# Mutating a minibinder against a CENP-V/GFA domain-containing protein

The target is a CENP-V/GFA domain-containing protein from leotiomyceta.

Target sequence: MATTGSCSCGNIKWAFSGEPIVSCICHCNRCKRSNGSLCSLNLIVPAPSFRLPSGTPKAFTTQGGSGADATSHFCENCGSQLYITSSAAPGLVIIKSGTIDDVGLLEEKFKPTVEIHCDSKLGFVPNLTATSFAGQMPR

Starting binder sequence: SGLNLTDEMDADEALAEAERVMKQAEKEGTVGEAALEYGPRIIKRFRQLMAEADDDDEDDRRHKKRLREWRDYLQAVIAMVLLN

Computed backbone of the complex, before any changes:
């Protein structure tokens, strides 16, 4: 069964098959800035399961703390950020969960189970998952 | 060598294999790399084992808790590597 999503204007559509590896919340400041929000909501999926049935997003690449490239893929017409790819993990795609067509799935099947960078979580935000992690893992 | 996780392994064997690989990665300072390389397969297998568990069986409840903890940990490490 395929899960689908789209940008606000509908020009770009994505899909993935099967289960995500993880549904997670990230409270880091980069996520706040890139989403203009409290945090980010993410579905991480295997790249072979991910496809773009319609449209071609524009890309914007920055370098992360590890030195790996992080590329945001967004709709240049409406501005919606759809997914991120990383040169550190070319086999994975990080979908911005809010672009899912059926938002009810985020309440059930794809409800986030972990939240990370909670040392940067805004103080007025309660814990949103049962499992939370403060910050960056040791190497 | 790498991850030796098979469909024939029971929960104890699968947990031991995941622990072996990730403990070695901790010693080598390569936890992030190991989670990206092996994590998806471990998460998939642990989901299967949790789905097969009998909630009325005490051993299965205990295994299910450990499988869930490992899944959540690996999911978090993968997310941290990719999102920061």

All structures and outcomes here come from computation, not from experiment.

## Trial 1: glutamine 75 to leucine

The binder's Gln75, in helix 3, rests against target Val22 and hydrogen-bonds to Thr113 and the Ile21 backbone. The predicted outcome for leucine is a large loss of affinity, so the starting design remains the running best.

Leu75 finds no stable partner, and the binder docks differently. A branched, nonpolar side chain probably fits poorly among these polar groups.

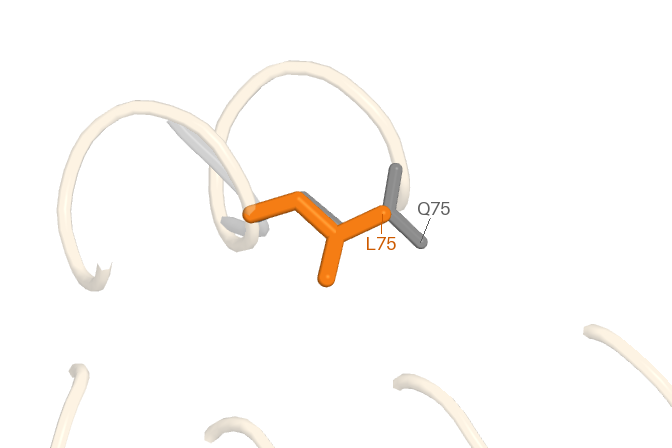
Glutamine 75 (gray) to leucine (orange), with the old binder overlaid on the new pose; target residues, blue in close-ups, are too distant to appear here. These views use one predicted model apiece and draw its polar contacts as dashes; the discussion ignores those that don't recur across predictions.

## Trial 2: leucine 36 to tryptophan

Binder Leu36, in helix 2, touches target Ala89. Against the running best, the tryptophan variant is predicted to bind more weakly and is dropped.

Trp36 spreads over target Ala88, Ala89 and Pro90 and hydrogen-bonds to the Ala88 backbone. However, binder Asp72 leaves target Val114, and binder Gln75 loses its bond to Thr113. The bulky ring may gain local contact by displacing helix 3.

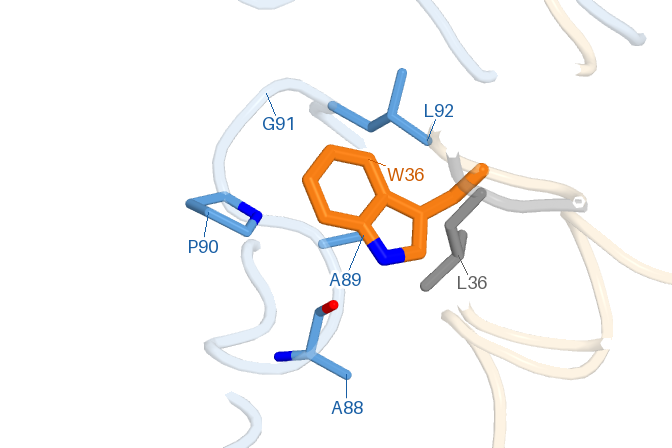
Leucine 36 to tryptophan, beside target Ala88, Ala89 and Pro90.

## Trial 3: glutamine 75 to methionine and valine 77 to tyrosine

Binder Gln75 links target Ile21, Val22 and Thr113, while binder Val77 touches target Met137. Predicted affinity for the double variant stays about the same, and the running best stands.

Met75 keeps the Val22 contact, now shared with binder Ile78, and Tyr77 meets target Phe133. Glutamine's hydrogen bonds therefore seem replaceable: either a long, unbranched side chain suffices, or the tyrosine compensates.

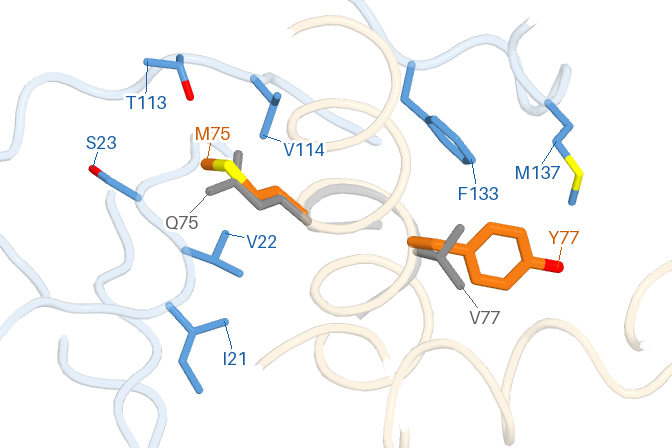
Glutamine 75 to methionine and valine 77 to tyrosine, with target Val22, Thr113, Phe133 and Met137.

## Trial 4: isoleucine 43 to alanine and alanine 79 to valine

Binder Ile43 only grazes target Ile21, and binder Ala79 sits against target Cys24. Here the pair lowers predicted binding and is discarded.

The binder shifts, leaving Ala43 without a lasting contact and Val79 against target Ala89 and Leu92. There may be too little room for valine beside Cys24, though either mutation could be responsible.

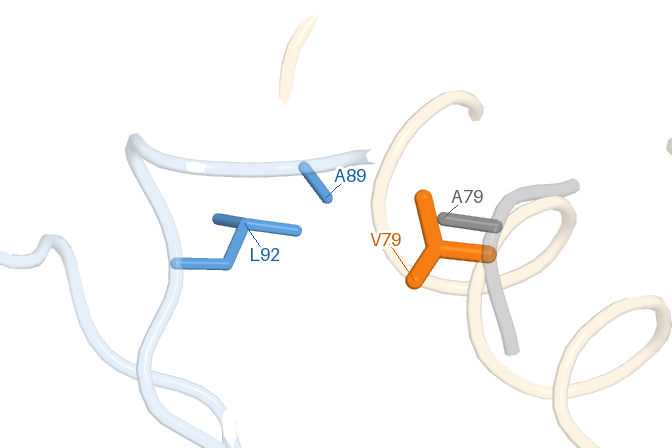
Alanine 79 to valine near target Ala89 and Leu92, with the old binder overlaid on the new pose.

## Trial 5: leucine 36 to phenylalanine and glutamine 75 to serine

Binder Leu36 meets target Ala89, and binder Gln75 bonds to target Ile21 and Thr113. If both mutations are introduced, binding is expected to weaken, so neither is kept.

Phe36 touches target Ala89 and Leu92. Ser75 touches target Val22 and Val114 but appears too short to make glutamine's hydrogen bonds. The two effects cannot be separated.

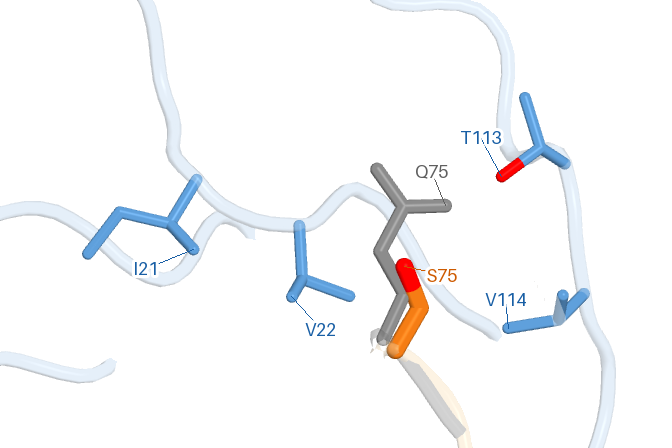
Glutamine 75 to serine, with target Ile21, Val22, Thr113 and Val114.

## Trial 6: isoleucine 43 to alanine and tyrosine 73 to asparagine

Binder Ile43 brushes target Ile21, and binder Tyr73 lightly touches target Phe133 and Met137. This form of the binder is modelled to grip the target far less tightly and is set aside.

Its placement is too uncertain to assign contacts. Removing two large side chains might undermine the packing of the binder's own helices.

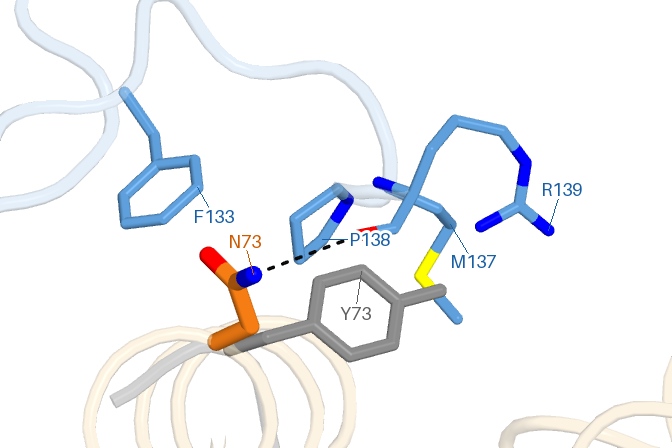
Tyrosine 73 to asparagine, with target Phe133, Met137, Pro138 and Arg139.

## Trial 7: aspartate 72 to valine and valine 77 to isoleucine

Binder Asp72 lies against target Val114 and hydrogen-bonds to Thr131, while binder Val77 meets target Met137. The predicted outcome for the pair is a loss of affinity, and the running best stays.

In a changed pose, Val72 touches target Ile21, and Ile77 touches target Val22 and Val114. Valine's side chain cannot hydrogen-bond, so an anchor may be lost, although its effect is not isolated.

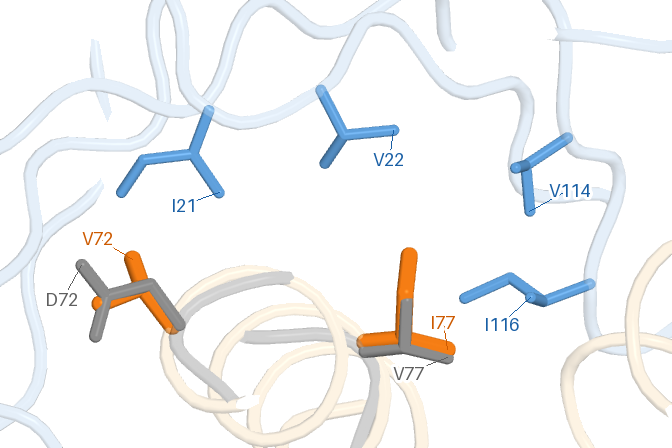
Aspartate 72 to valine and valine 77 to isoleucine near target Ile21, Val22 and Val114, with the old binder overlaid on the new pose.

## Trial 8: threonine 30 to methionine and glutamine 75 to asparagine

Binder Thr30 has no regular target partner, whereas binder Gln75 bridges target Ile21 and Thr113. Compared with the running best, the variant is predicted to bind far more weakly and is dropped.

No reliable arrangement emerges, so contacts cannot explain the result. Asparagine keeps the amide but is one carbon shorter and may lack the reach; Met30 could also contribute.

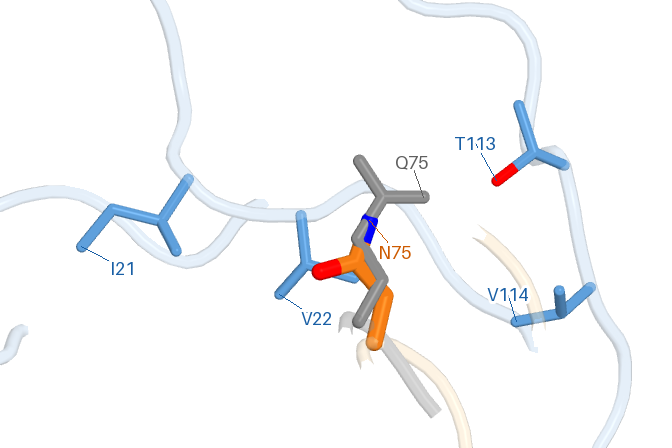
Glutamine 75 to asparagine, with target Ile21, Val22, Thr113 and Val114.

## Trial 9: methionine 80 to tryptophan

Binder Met80, in helix 3, nestles among target Ile116, Phe133, Gly135 and Gln136. Predicted affinity for the tryptophan variant goes up, making it the running best.

Trp80 lies against target His117, Gln136, Met137 and Pro138 and hydrogen-bonds to the Gly135 backbone. Binder Tyr73, Ala76 and Ile78 gain contacts with target Arg139, Pro138 and Val22, respectively. The broad ring and its NH group probably help secure the target's C-terminal loop.

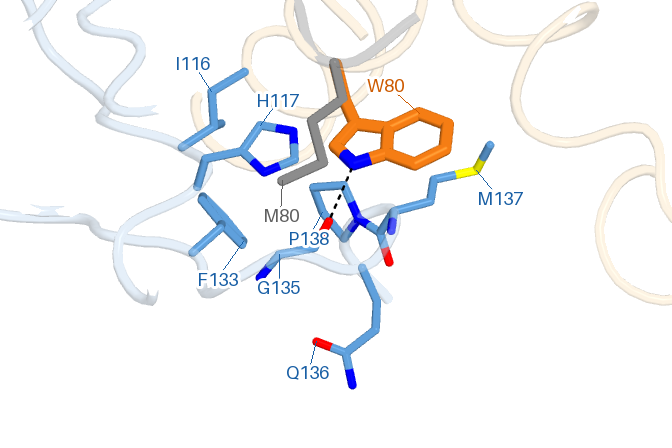
Methionine 80 to tryptophan, with target His117, Gly135, Gln136, Met137 and Pro138.

## Trial 10: valine 77 to leucine and tryptophan 80 to aspartate

Binder Val77 and Trp80 both touch target Met137 and Pro138, and Trp80 also bonds to target Gly135. Here the two mutations raise predicted binding, and both enter the running best.

Leu77 stays on Met137. Asp80 hydrogen-bonds to target His117 and the Met137 backbone, and engages target Arg139 through a salt bridge and its own backbone. This polar network plausibly outweighs the lost ring and a broken salt bridge between binder Arg47 and target Glu19, though leucine may share the credit.

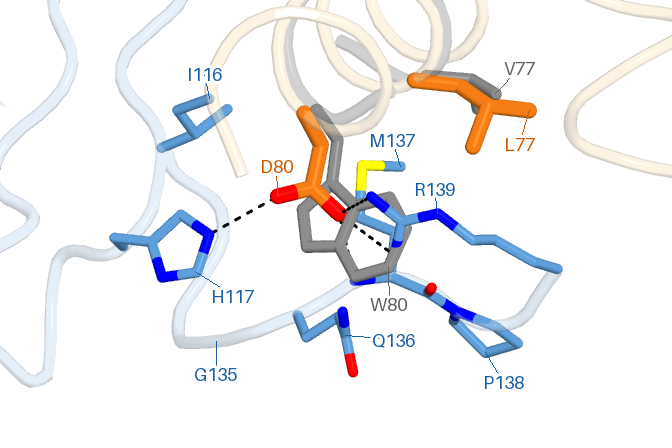
Tryptophan 80 to aspartate and valine 77 to leucine, with target His117, Met137 and Arg139.

## Trial 11: glutamine 75 to glutamate and aspartate 80 to glutamate

Binder Gln75 now bonds to target Thr113 and the Ser23 backbone, while binder Asp80 holds target His117, Met137 and Arg139. If both become glutamate, binding is expected to weaken greatly, so neither change is kept.

Glu75 retains Thr113, and Glu80 retains His117 and the Arg139 salt bridge, but each loses its bond to the target backbone. Unlike glutamine, a charged glutamate side chain cannot donate a hydrogen bond, and it may be costly to bury beside target Val22.

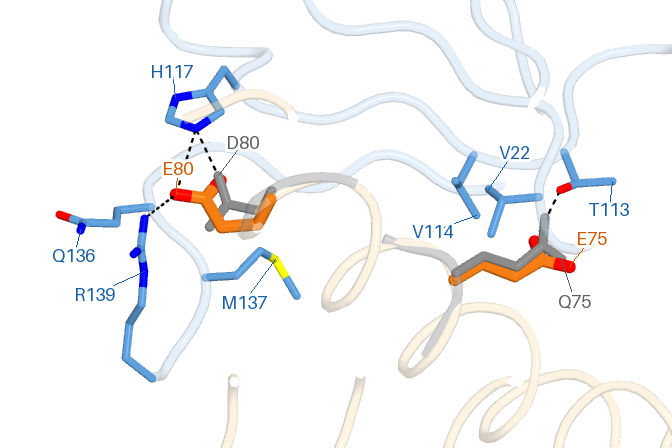
Glutamine 75 and aspartate 80 to glutamate, with target Val22, Thr113, His117 and Arg139.

## Trial 12: leucine 36 to glycine and leucine 82 to phenylalanine

Binder Leu36 covers target Ala89, and binder Leu82, late in helix 3, meets target Ile44, Leu92 and Ile94. The doubly mutated form is modelled to grip far less tightly and is discarded.

Gly36 loses hold of the target, while Phe82 reaches further, to target residues including Thr85, Ser86 and Val93. Glycine may loosen helix 2, or the ring may crowd this patch.

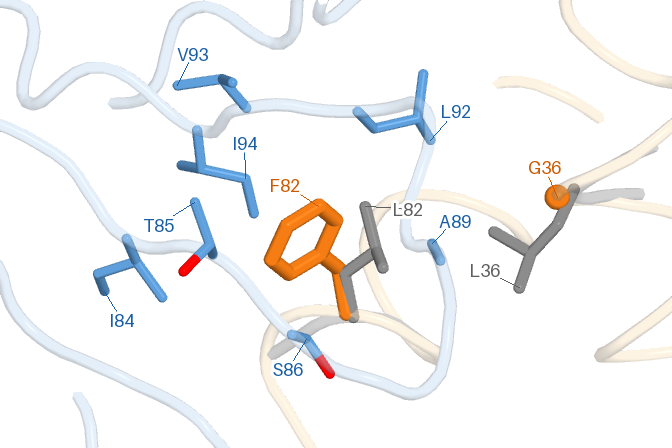
Leucine 82 to phenylalanine and leucine 36 to glycine, with target Ser86, Ala89, Leu92 and Ile94.

## Trial 13: alanine 76 to proline

Binder Ala76 tucks against target Phe133 and Met137. For proline, the predicted outcome is a loss of affinity, so alanine stays.

Pro76 touches target Val114 and Phe133, while binder Asp72 loses Val114 and its bond to target Thr131. Proline lacks the backbone NH that a helix relies on and probably distorts helix 3.

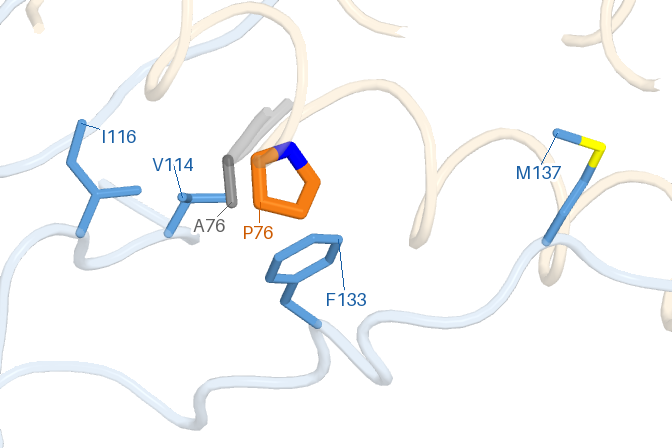
Alanine 76 to proline, with target Val114, Ile116, Phe133 and Met137.

## Trial 14: arginine 47 to alanine and leucine 83 to tyrosine

Binder Arg47, in helix 2, hydrogen-bonds to the backbone of target Pro20 and Ile21, and binder Leu83 touches target Cys26. Relative to the running best, the variant is predicted to bind more weakly and is dropped.

Ala47 has no stable partner. Tyr83 touches target Cys31 and Ile94 and bonds to Asn42 and Lys96, but binder Ala79 leaves target Cys24. The new bonds may fail to repay the lost arginine anchor, or tyrosine may itself displace the helix.

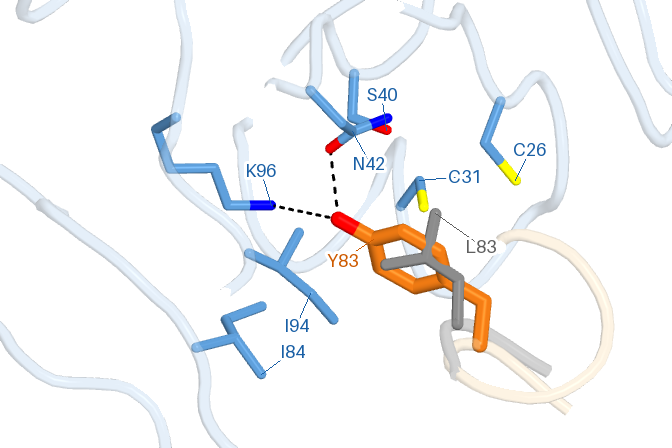
Leucine 83 to tyrosine, with target Cys26, Cys31, Asn42, Ile94 and Lys96.

## Trial 15: aspartate 80 to glutamate

Binder Asp80 ties together target His117, Met137 and Arg139. Predicted affinity for the glutamate variant goes down, and aspartate is retained.

Glu80 still bonds to His117, but no longer to the Met137 backbone or Arg139. Since the charge is unchanged, the extra carbon probably misplaces the carboxylate. The steeper fall in trial 11 suggests that Glu75 carries its own cost.

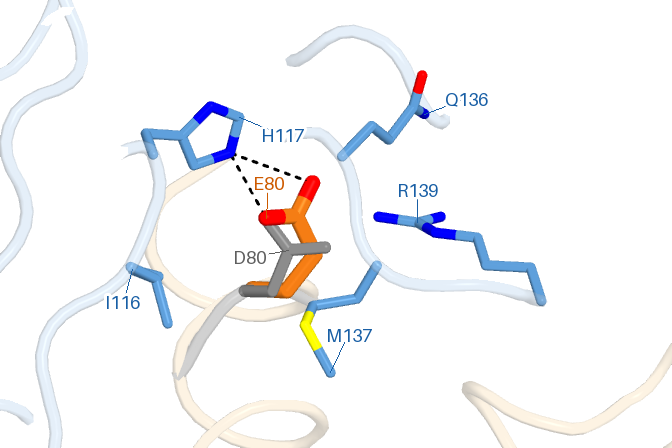
Aspartate 80 to glutamate, with target His117, Gln136, Met137 and Arg139.

## Trial 16: leucine 77 to isoleucine

Binder Leu77 leans on target Met137. Here isoleucine keeps predicted binding roughly steady, and the running best is unchanged.

Ile77 preserves that contact, while binder Val31 and Tyr73 pick up target Pro138. The flexible methionine seems to accept either hydrophobic shape.

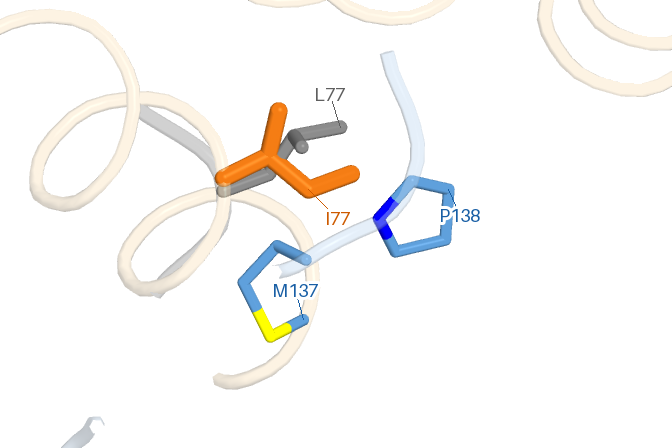
Leucine 77 to isoleucine, with target Met137 and Pro138.

## Trial 17: aspartate 72 to asparagine and aspartate 80 to glutamate

Binder Asp72 contacts target Val114 and Thr131, and binder Asp80 bonds to target His117, Met137 and Arg139. With both mutations introduced, binding is expected to weaken, so neither is carried forward.

Asn72 reproduces aspartate's contacts, including the Thr131 hydrogen bond. Glu80 again misses the Met137 backbone and Arg139, which, given trial 15, could account for the decline.

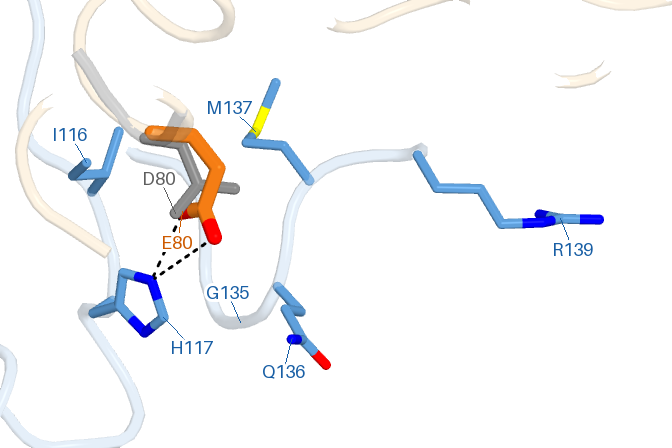
Aspartate 80 to glutamate, with target His117, Gly135, Met137 and Arg139.

## Trial 18: leucine 77 to isoleucine and leucine 82 to alanine

Binder Leu77 touches target Met137, and binder Leu82 lies across target Ile44, Leu92 and Ile94. This form is modelled to grip the target more tightly and becomes the running best.

Ile77 keeps Met137, Ala82 touches only Ile94, and binder Arg47 regains its salt bridge with target Glu19. Because isoleucine alone makes little difference, alanine probably drives the gain. Its reduced contacts do not explain this, but a smaller side chain may let the binder settle more comfortably.

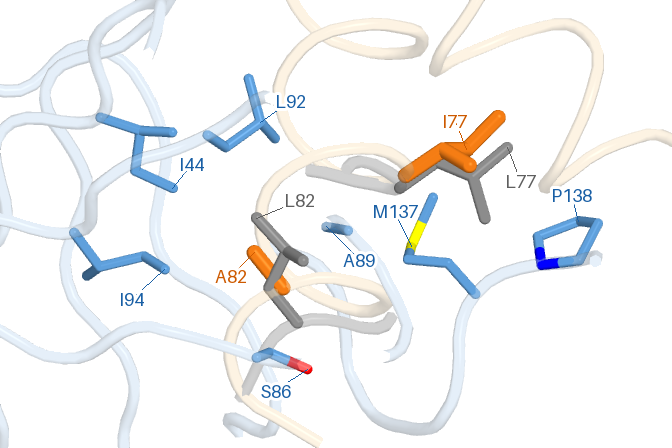
Leucine 82 to alanine and leucine 77 to isoleucine, with target Ile44, Leu92, Ile94 and Met137.

## The overall best design

The best design carries valine 77 to isoleucine, methionine 80 to aspartate and leucine 82 to alanine. It is predicted to bind far better than the starting design, and its interface is modelled with confidence.

Final binder sequence: SGLNLTDEMDADEALAEAERVMKQAEKEGTVGEAALEYGPRIIKRFRQLMAEADDDDEDDRRHKKRLREWRDYLQAIIADVALN

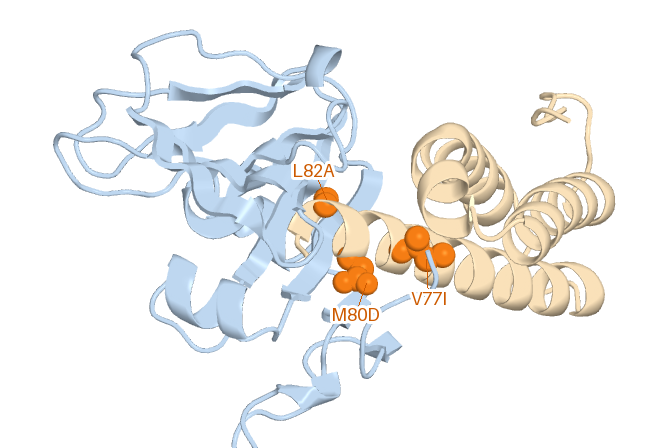
The final complex, with the target pale blue, the binder pale orange and the side chains that differ from the start as orange spheres.

## What this target wants from a binder

The predictions favor an interface carried by binder helix 3. At position 80 they prefer aspartate, bonded to target His117 and the Met137 backbone; its Arg139 salt bridge is absent from the final model and may be dispensable. Position 72 appears to suit a hydrogen-bond partner for target Thr131, and position 75 a long, unbranched, uncharged side chain such as glutamine. Leucine or isoleucine serves at 77, against target Met137. Alanine is favored at 76, 79 and 82, facing target Phe133, Cys24 and Ile94, respectively.

On binder helix 2, the favored designs keep Leu36 against target Ala89, Pro40 against target Ile21, and Arg47 bonded to target residues 19 to 21.

The predictions argue against tryptophan at binder position 36, leucine at 75, proline at 76 and glutamate at 80. Less firmly, since the evidence comes from paired mutations, they discourage short or charged residues at 75, added bulk at 79, 82 or 83, and trimming the binder's Leu36, Ile43, Arg47 or Tyr73.